The target is an HTH arsR-type domain-containing protein from unclassified Candidatus Bathyarchaeota, possibly just one domain of it.

Target sequence: MEETKERHQRYLRAMNNPVRRKILRELKGGSATIEDLKTRTDLDEKTLSWHLDILEWGYCVEKQMKDNRVYYLLTKEGSVIDYIDK

Starting nanobody, numbered sequentially along the chain: EVQLVESGGGLVEAGGSLRLSCVASGLDLGDIFAAWFRQVPGQEREFVSHIFFGLGSSYYADSVKGRFTISRDNAKNAMYLQMNELKPDDTAVYYCAAIDDSGDGTGLDDGVKFWGQGTQVTVSS

A model of the two together, with the target as the first chain:
């Protein structure tokens, strides 16, 4: 069994923040670099890096390397944001 | 009771290296951010670096990027700052800090809950 109480608690903590939910909504349209996210969210790189680490730790986003650039993309867990904000 | 205890400061010549340690007791660092700040007397504390203990991922101020490396040891409940290519401008008291984001909305690391007492780093030319 891969899912544990700890894994679920990480996910809940990651989702329980309006800034992090805004980041997840911006990723609904596809993967993005941190530069893309800075423009879309108006957050600086330090703040984005901080939130993206928590989102990754909580299984809501993952990284892909493409052409020596890091892209962030939603996981299945992160993609439920539309249902949470209702 | 929470204690953060820094060590490893001292006097070093420019171009040299030091390694700072911060050991926490009374608080498990395993799922929070910890950070190094520094302060020159008469100035406000300056952010140096932070590390997320959950992943080991790190972020650096531009003034130290490429020269300093932050790291963690979850088993020892500790973090470290390896400082290379030191300059006189790096002279300061270095503080470790624990930052707890328990779900608020800010997400900024300026919300330090606990500070260490500091360790002096002096870089001579």
């Amino acid at each position: 069994m891969e899912e544990t109480k700890e894994r679920h608690q990480r996910y809940l903590r990651a989702m329980n923040n309006p800034v992090r939910r805004k980041i997840l909504r911006e990723l609904k349209g596809g993967s993005a670099t941190i530069e893309d996210l800075k423009t879309r969210t108006d957050l600086d790189e330090k703040t984005l890096s901080w939130h993206l680490d928590i989102l990754e730790w909580g299984y809501c986003v993952e990284k892909q390397m493409k052409d020596n650039r890091v892209y962030y993309l939603l996981t299945k867990e992160g993609s439920v944001i539309d249902y949470i904000d209702k | 009771e929470v204690q953060l205890v820094e060590s490893g400061g001292g006097l070093v010549e420019a171009g040299g290296s030091l390694r700072l340690s911060c050991v926490a007791s009374g608080l498990d660092l395993g799922d929070i951010f910890a950070a190094w700040f520094r302060q020159v007397p008469g100035q406000e504390r300056e952010f140096v670096s932070h590390i997320f203990f959950g992943l080991g991922s790190s972020y650096y101020a531009d003034s130290v990027k490429g020269r300093f490396t932050i790291s963690r040891d979850n088993a020892k409940n500790a973090m470290y700052l390896q400082m290379n290519e030191l300059k006189p401008d790096d002279t300061a008291v270095y503080y470790c800090a624990a930052i707890d984001d328990s779900g608020d909305g800010t997400g900024l690391d300026d919300g330090v809950k606990f500070w260490g007492q500091g360790t002096q780093v002096t870089v001579s030319s």

However plausible, the structures and binding effects described here are computed predictions, not measurements.

It seems from the prediction that the p.Tyr59Leu, p.Thr106Tyr, p.Gly107Leu variant binds less strongly than the running best, here the starting design. In CDR2, Tyr59 originally rests against target Glu45, Lys46 and Ser49, while CDR3 residues Thr106 and Gly107 only graze the target. The variant has no reliable pose, but losing the broad tyrosine ring or crowding CDR3 could be responsible.

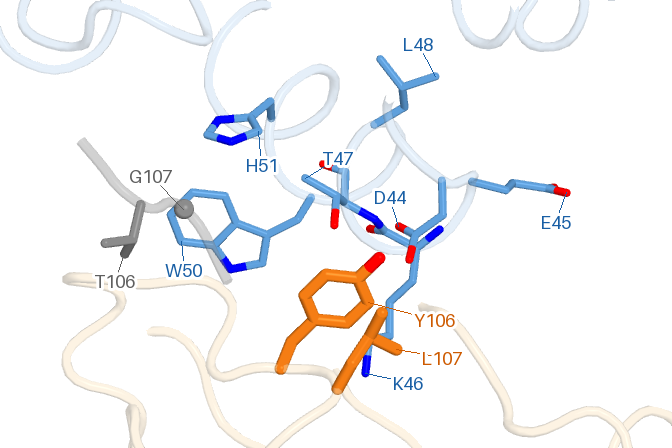
Changes p.Thr106Tyr and p.Gly107Leu, laid onto the earlier pose near target Lys46, Thr47, Trp50 and His51, with old side chains gray, new ones orange and target residues blue. Here and below, any dashes link polar atoms that lie close in one sampled model; a bond that most other predictions lack is treated as absent in the text.

The set p.Phe52Tyr, p.Leu55Gln, p.Asp104Glu is predicted to underperform the running best. Phe52 and Leu55 of CDR2 both lie against target Asp53 and Trp57, and Leu55 also reaches target Glu56. Asp104 in CDR3 is peripheral. The new contacts are uncertain, though a hydroxyl and an amide may be poor additions to a nonpolar cover for the tryptophan.

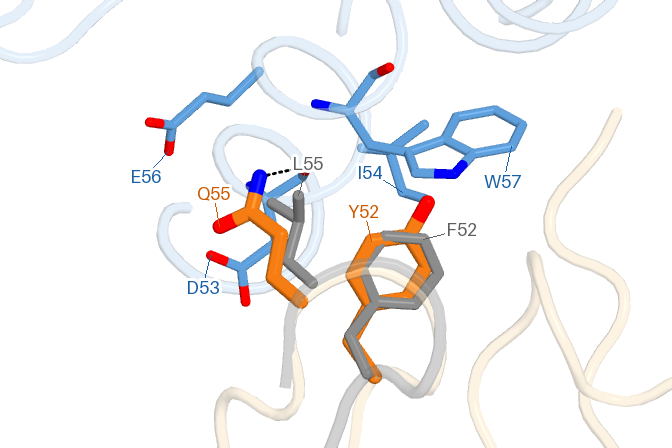
Changes p.Leu55Gln and p.Phe52Tyr beside target Asp53, Ile54, Glu56 and Trp57.

Predicted binding after p.Ile32Gln, p.Ser57Phe and p.Asp101Ser is reduced, tentatively. Beforehand, Ile32 of CDR1 brushes target Arg13, Ser57 of CDR2 hydrogen-bonds to target Asp53, and Asp101 of CDR3 sits against target Trp50. No dependable complex emerges. Phenylalanine cannot supply the serine's hydrogen bond, which is one possible cause.

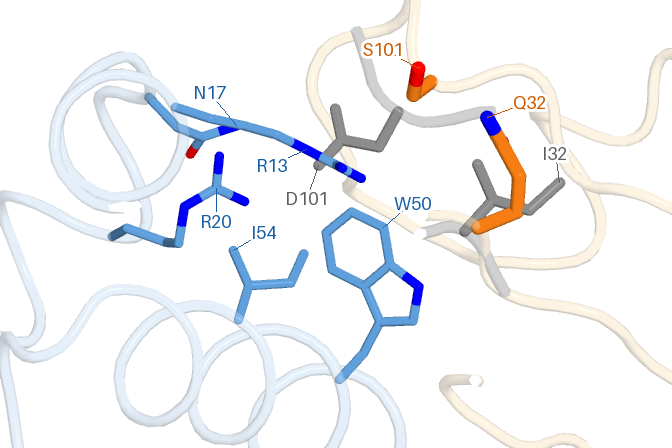
Changes p.Asp101Ser and p.Ile32Gln, laid onto the earlier pose near target Arg13, Asn17, Arg20 and Trp50.

The p.Asp31Glu, p.Leu55Asn, p.Ser57Arg variant appears in the model to bind less strongly than the running best. Asp31 in CDR1 holds target Arg13 through a salt bridge and a backbone hydrogen bond. Glutamate keeps the charge but lengthens the reach, asparagine makes position 55 polar, and arginine is far larger than Ser57. With the pose unresolved, any of these could be the cost.

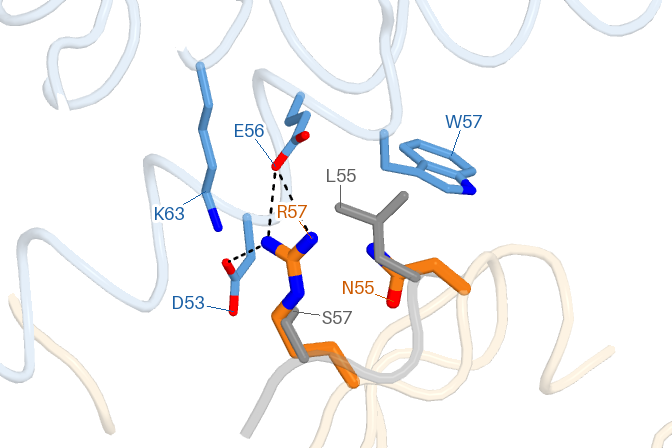
Changes p.Leu55Asn and p.Ser57Arg near target Asp53, Glu56, Trp57 and Lys63.

Against the running best, the set p.Asp31Phe, p.Tyr59Ala, p.Thr106Val has a lower predicted standing. It removes the charge that pairs with target Arg13, the ring that covers target Glu45, Lys46 and Ser49, and the hydroxyl of the marginal Thr106. The variant cannot be placed with confidence, plausibly because two separate footholds are weakened together.

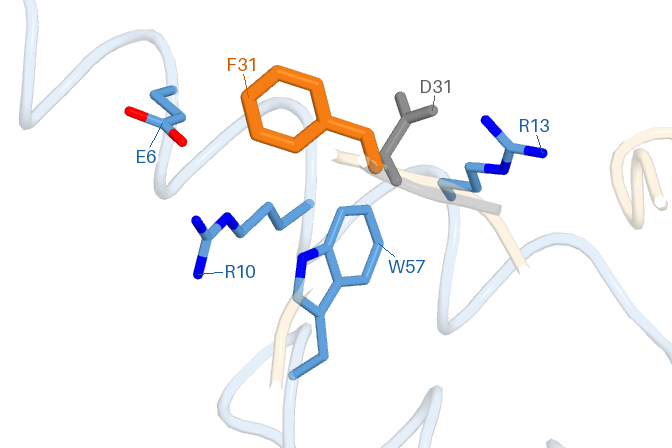
Change p.Asp31Phe near target Glu6, Arg10, Arg13 and Trp57.

Following p.Phe33Val, p.Leu55Thr and p.Asp109Asn, modelled binding is tentatively reduced. Phe33 of CDR1 originally contacts target Trp50, Asp53 and Ile54, and Asp109 of CDR3 forms a salt bridge with target Lys46. Asparagine neutralizes that pairing, and threonine offers target Trp57 less nonpolar surface than leucine. No trustworthy pose shows which matters.

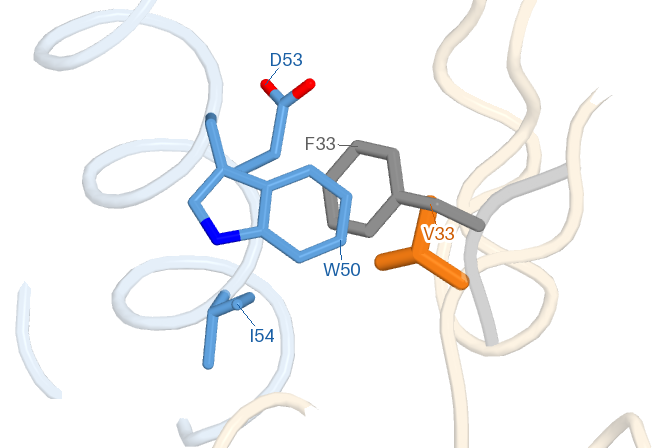
Change p.Phe33Val beside target Trp50, Asp53 and Ile54.

It seems that the p.Phe33Ile, p.Phe52Val, p.Gly107Trp variant is a weaker predicted binder than the running best. Two rings facing the target helix that carries Trp50 and Trp57 become branched aliphatic groups, while a glycine skimming target Trp50 becomes very bulky. The pose is uncertain, but hydrophobic character alone is evidently not enough.

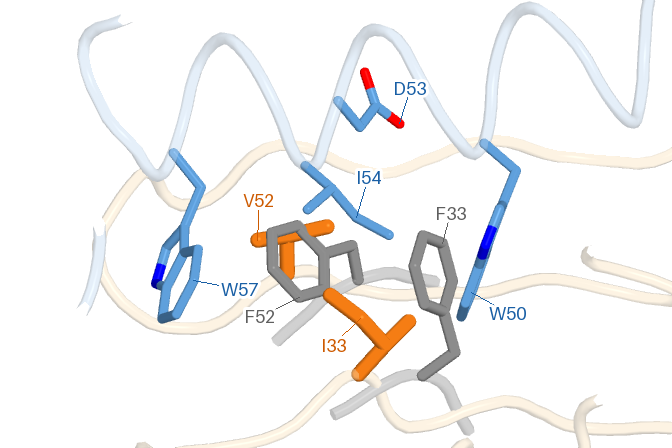
Changes p.Phe33Ile and p.Phe52Val against target Trp50, Asp53, Ile54 and Trp57.

The set p.Gly30Ser, p.Ile99Leu, p.Gly103Ser is predicted to outperform the running best by a wide margin. In CDR3, Ile99 has no stable contact and Gly103 only brushes target Asn16, whereas Leu99 and Ser103 both settle against target Trp50. CDR1 position 30 makes no lasting contact either way. Fuller enclosure of the indole ring may explain the gain, as may stiffer loops once two glycines are gone. All three changes carry forward.

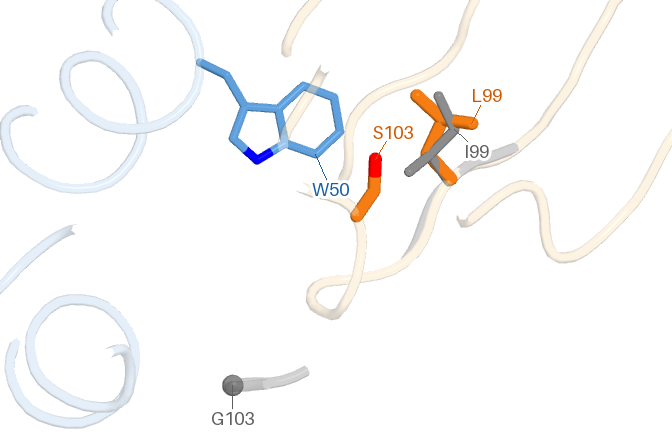
Changes p.Gly103Ser and p.Ile99Leu at target Trp50, with the old binder laid onto the new pose.

Computed binding after p.Phe33Lys, p.Ser103Asn and p.Asp104Arg is sharply reduced. Lys33 keeps the contact with target Trp50 but trades target Ile54 for a salt bridge to target Asp53. Asn103 leaves the tryptophan and makes a backbone hydrogen bond with target Asn17, and Arg104 moves from the edge of target His51 onto Pro18. The binder's His50 gains hydrogen bonds to target Lys46 and Ser49, while its Leu55 loses target Asp53. The added bonds do not explain the drop, but partly burying a lysine might.

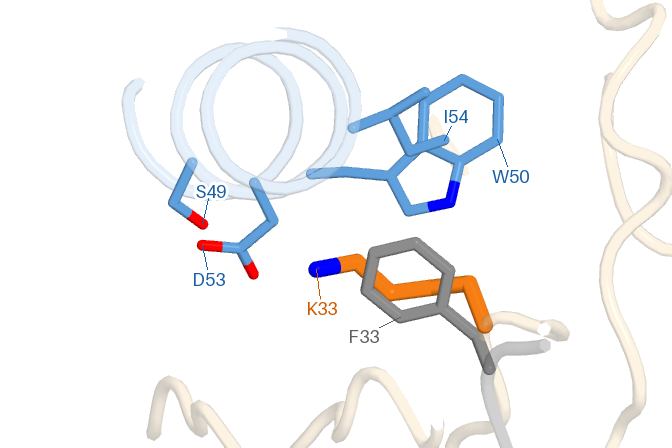
Change p.Phe33Lys among target Ser49, Trp50, Asp53 and Ile54.

The p.Phe33Ala, p.Leu99Ile, p.Gly111Ala variant appears in the model to bind more strongly than the running best. Ala33 gives up target Ile54 and only grazes target Trp50. The restored Ile99 now contacts that tryptophan as leucine did, and CDR3's Ala111 joins it where glycine had no steady contact. In CDR2, His50 gains a hydrogen bond to the target Lys46 backbone, and both His50 and Tyr59 meet target Ser49. Removing the ring may let the surfaces seat better, though no change is tested alone. This becomes the running best.

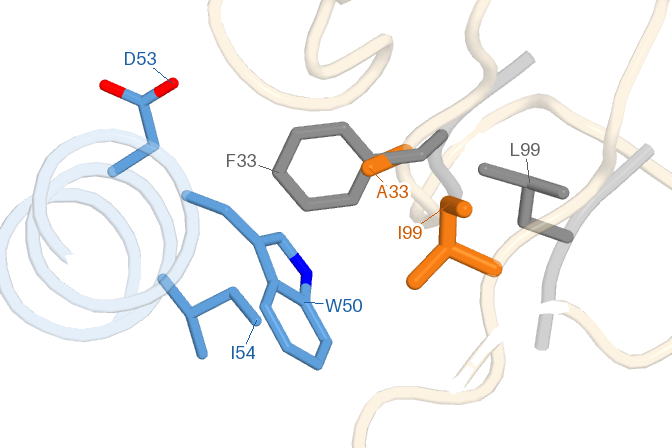
Changes p.Phe33Ala and p.Leu99Ile near target Trp50, Asp53 and Ile54.

Against the running best, the set p.Ala33Phe, p.Phe52Arg, p.Tyr59Trp has a far lower predicted standing. Bulk returns to position 33, a charge replaces the ring lying on target Asp53, Ile54 and Trp57, and a larger ring faces target Glu45, Lys46 and Ser49. No reliable pose results, so crowding and lost nonpolar contact remain conjectures.

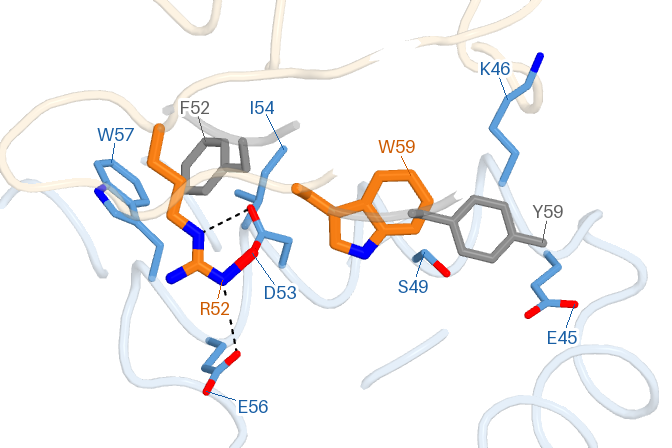
Changes p.Phe52Arg and p.Tyr59Trp along the target helix, from Glu45 and Lys46 to Trp57.

Following p.Ala33Asn, p.Ser57Lys and p.Ser102Gly, modelled binding is much reduced. Asn33 and CDR3's Gly102 remain marginal contacts. Lys57 turns the hydrogen bond with target Asp53 into a salt bridge, but comes close to the like charge of target Lys63. The binder's Phe53 gains target Arg13 and Trp57, and Tyr59 bonds to target Asp53, yet His50 loses its hold on target Lys46 and Ser49. Repulsion and that lost hold may outweigh the additions.

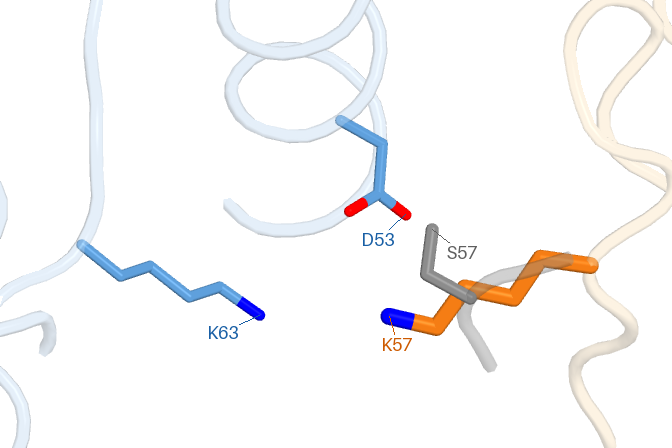
Change p.Ser57Lys near target Asp53 and Lys63.

It seems from the prediction that the p.Leu55Val, p.Thr106Ser, p.Leu108Gln variant binds far less strongly than the running best. Leu55 covers target Glu56 and Trp57, and Thr106 skims target Leu43 and Thr47. Leu108 of CDR3 lies on target Lys46 and Trp50, with a backbone hydrogen bond to target Thr47. The new arrangement is unresolved, but each change removes nonpolar surface, probably most importantly at the leucines.

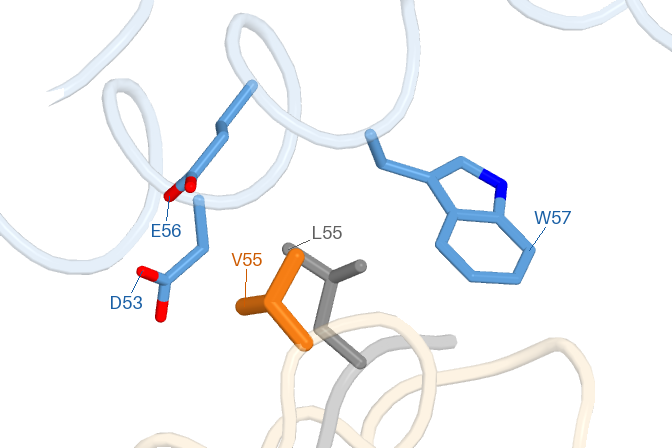
Change p.Leu55Val beside target Asp53, Glu56 and Trp57.

The set p.Tyr59Glu, p.Gly105Asn, p.Thr106Leu is predicted to underperform the running best by a wide margin. Glutamate might pair with target Lys46, but it discards the ring and brings a negative charge toward target Glu45. The CDR3 changes enlarge residues that only brush target Val19, Leu43 and Thr47. Without a dependable pose, these effects cannot be separated.

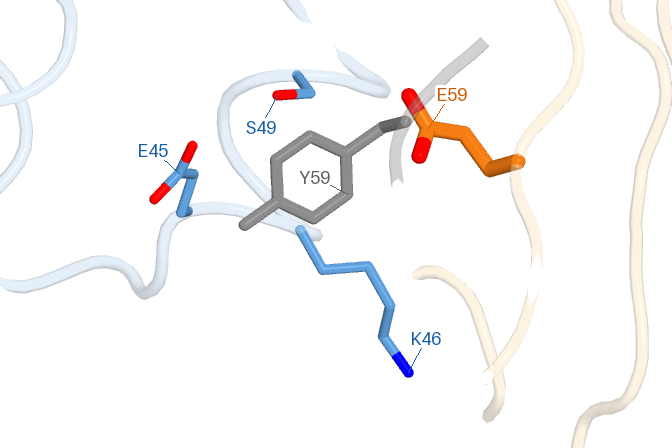
Change p.Tyr59Glu near target Glu45, Lys46 and Ser49.

Computed binding after p.Asp31Ser, p.Gly105Asp and p.Ala111Val is sharply reduced. In the running best, Asp31 binds target Arg13 and also touches target Trp57, Gly105 grazes target Val19, and Ala111 fits against target Trp50. The variant's placement is uncertain. Serine cannot keep the salt bridge, aspartate restricts a flexible loop position, and valine may crowd the indole.

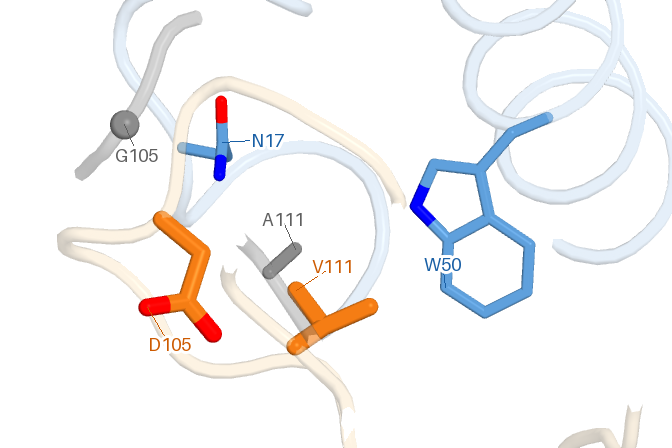
Changes p.Gly105Asp and p.Ala111Val near target Asn17 and Trp50.

The p.Asp28Thr, p.Gly54Pro, p.Ile99Leu variant appears in the model to bind more strongly than the running best. In CDR2, Pro54 rests on target Trp57, which glycine only skimmed. Position 99 stays against target Trp50, and CDR1 position 28 still has no stable contact. Thr106 gains target Leu43, while His50 loses its packing against target Lys46 and Asp109 loses its salt bridge to that lysine. Proline plausibly helps by stiffening the loop and setting its ring against the indole, though its share is not isolated. All three changes are kept.

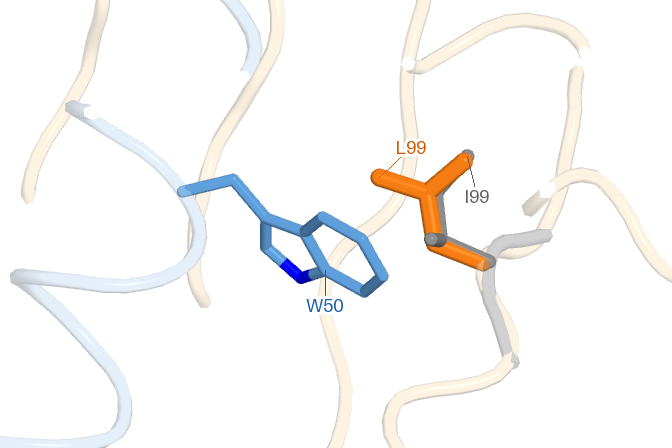
Change p.Ile99Leu against target Trp50.

Against the running best, the set p.Phe52Ser, p.Ser57Asp, p.Asp100Arg has a far lower predicted standing. Serine strips away the ring covering target Asp53, Ile54 and Trp57. Aspartate puts a like charge where Ser57 bonds to target Asp53, and CDR3's Asp100, at the fringe of target Trp50, reverses charge. No convincing pose is found, and the CDR2 changes offer the most obvious explanations.

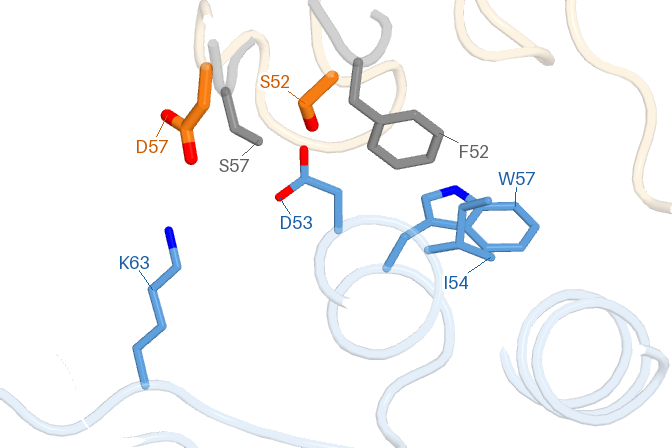
Changes p.Phe52Ser and p.Ser57Asp near target Asp53, Ile54, Trp57 and Lys63.

The overall best design carries p.Asp28Thr, p.Gly30Ser, p.Phe33Ala, p.Gly54Pro, p.Ile99Leu, p.Gly103Ser and p.Gly111Ala. Its interface is modelled with confidence, and it is predicted to bind far better than the start.

Final sequence: EVQLVESGGGLVEAGGSLRLSCVASGLTLSDIAAAWFRQVPGQEREFVSHIFFPLGSSYYADSVKGRFTISRDNAKNAMYLQMNELKPDDTAVYYCAALDDSSDGTGLDDAVKFWGQGTQVTVSS

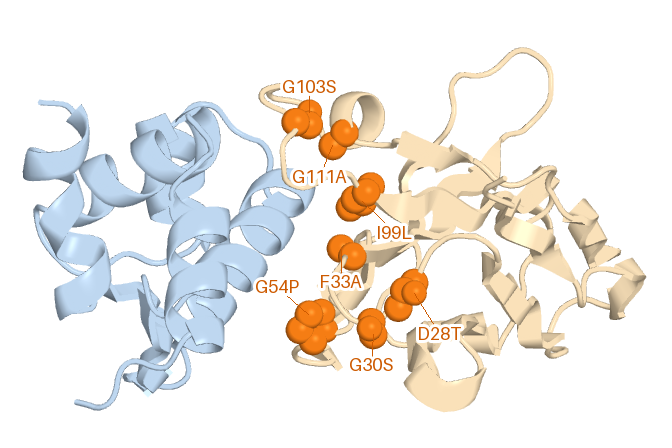
The whole final complex, with the target pale blue, the binder pale orange and side chains that differ from the start as orange spheres.

The predictions favor a binder that closely surrounds the target's two helical tryptophans. Target Trp50 is enclosed by the binder's His50, Leu99, Leu108 and Ala111, with isoleucine also accepted at 99 and alanine at nearby 33. Target Trp57 suits the nonpolar Phe52, Pro54 and Leu55. Around target Lys46, the preferred cover is aromatic, from Tyr59 and framework Phe47, with His50 hydrogen-bonding to that lysine's backbone and to target Ser49.

The favored polar contacts use short side chains or backbone. Asp31 and Asp101 pair with target Arg13, Ser57 bonds to target Asp53, and CDR3 makes backbone hydrogen bonds with target Asn17, Arg20 and Thr47.

Because every change comes with others, the cautions are inferences. The predictions disfavor replacing Phe52, Leu55 or Tyr59, removing the aspartate at 31, putting bulk or charge at 57, and enlarging positions 105 to 107. Both variants that add a lysine salt bridge to target Asp53 fare much worse, whereas every predicted improvement includes swapping a glycine for serine, alanine or proline and adds close contact with a target tryptophan.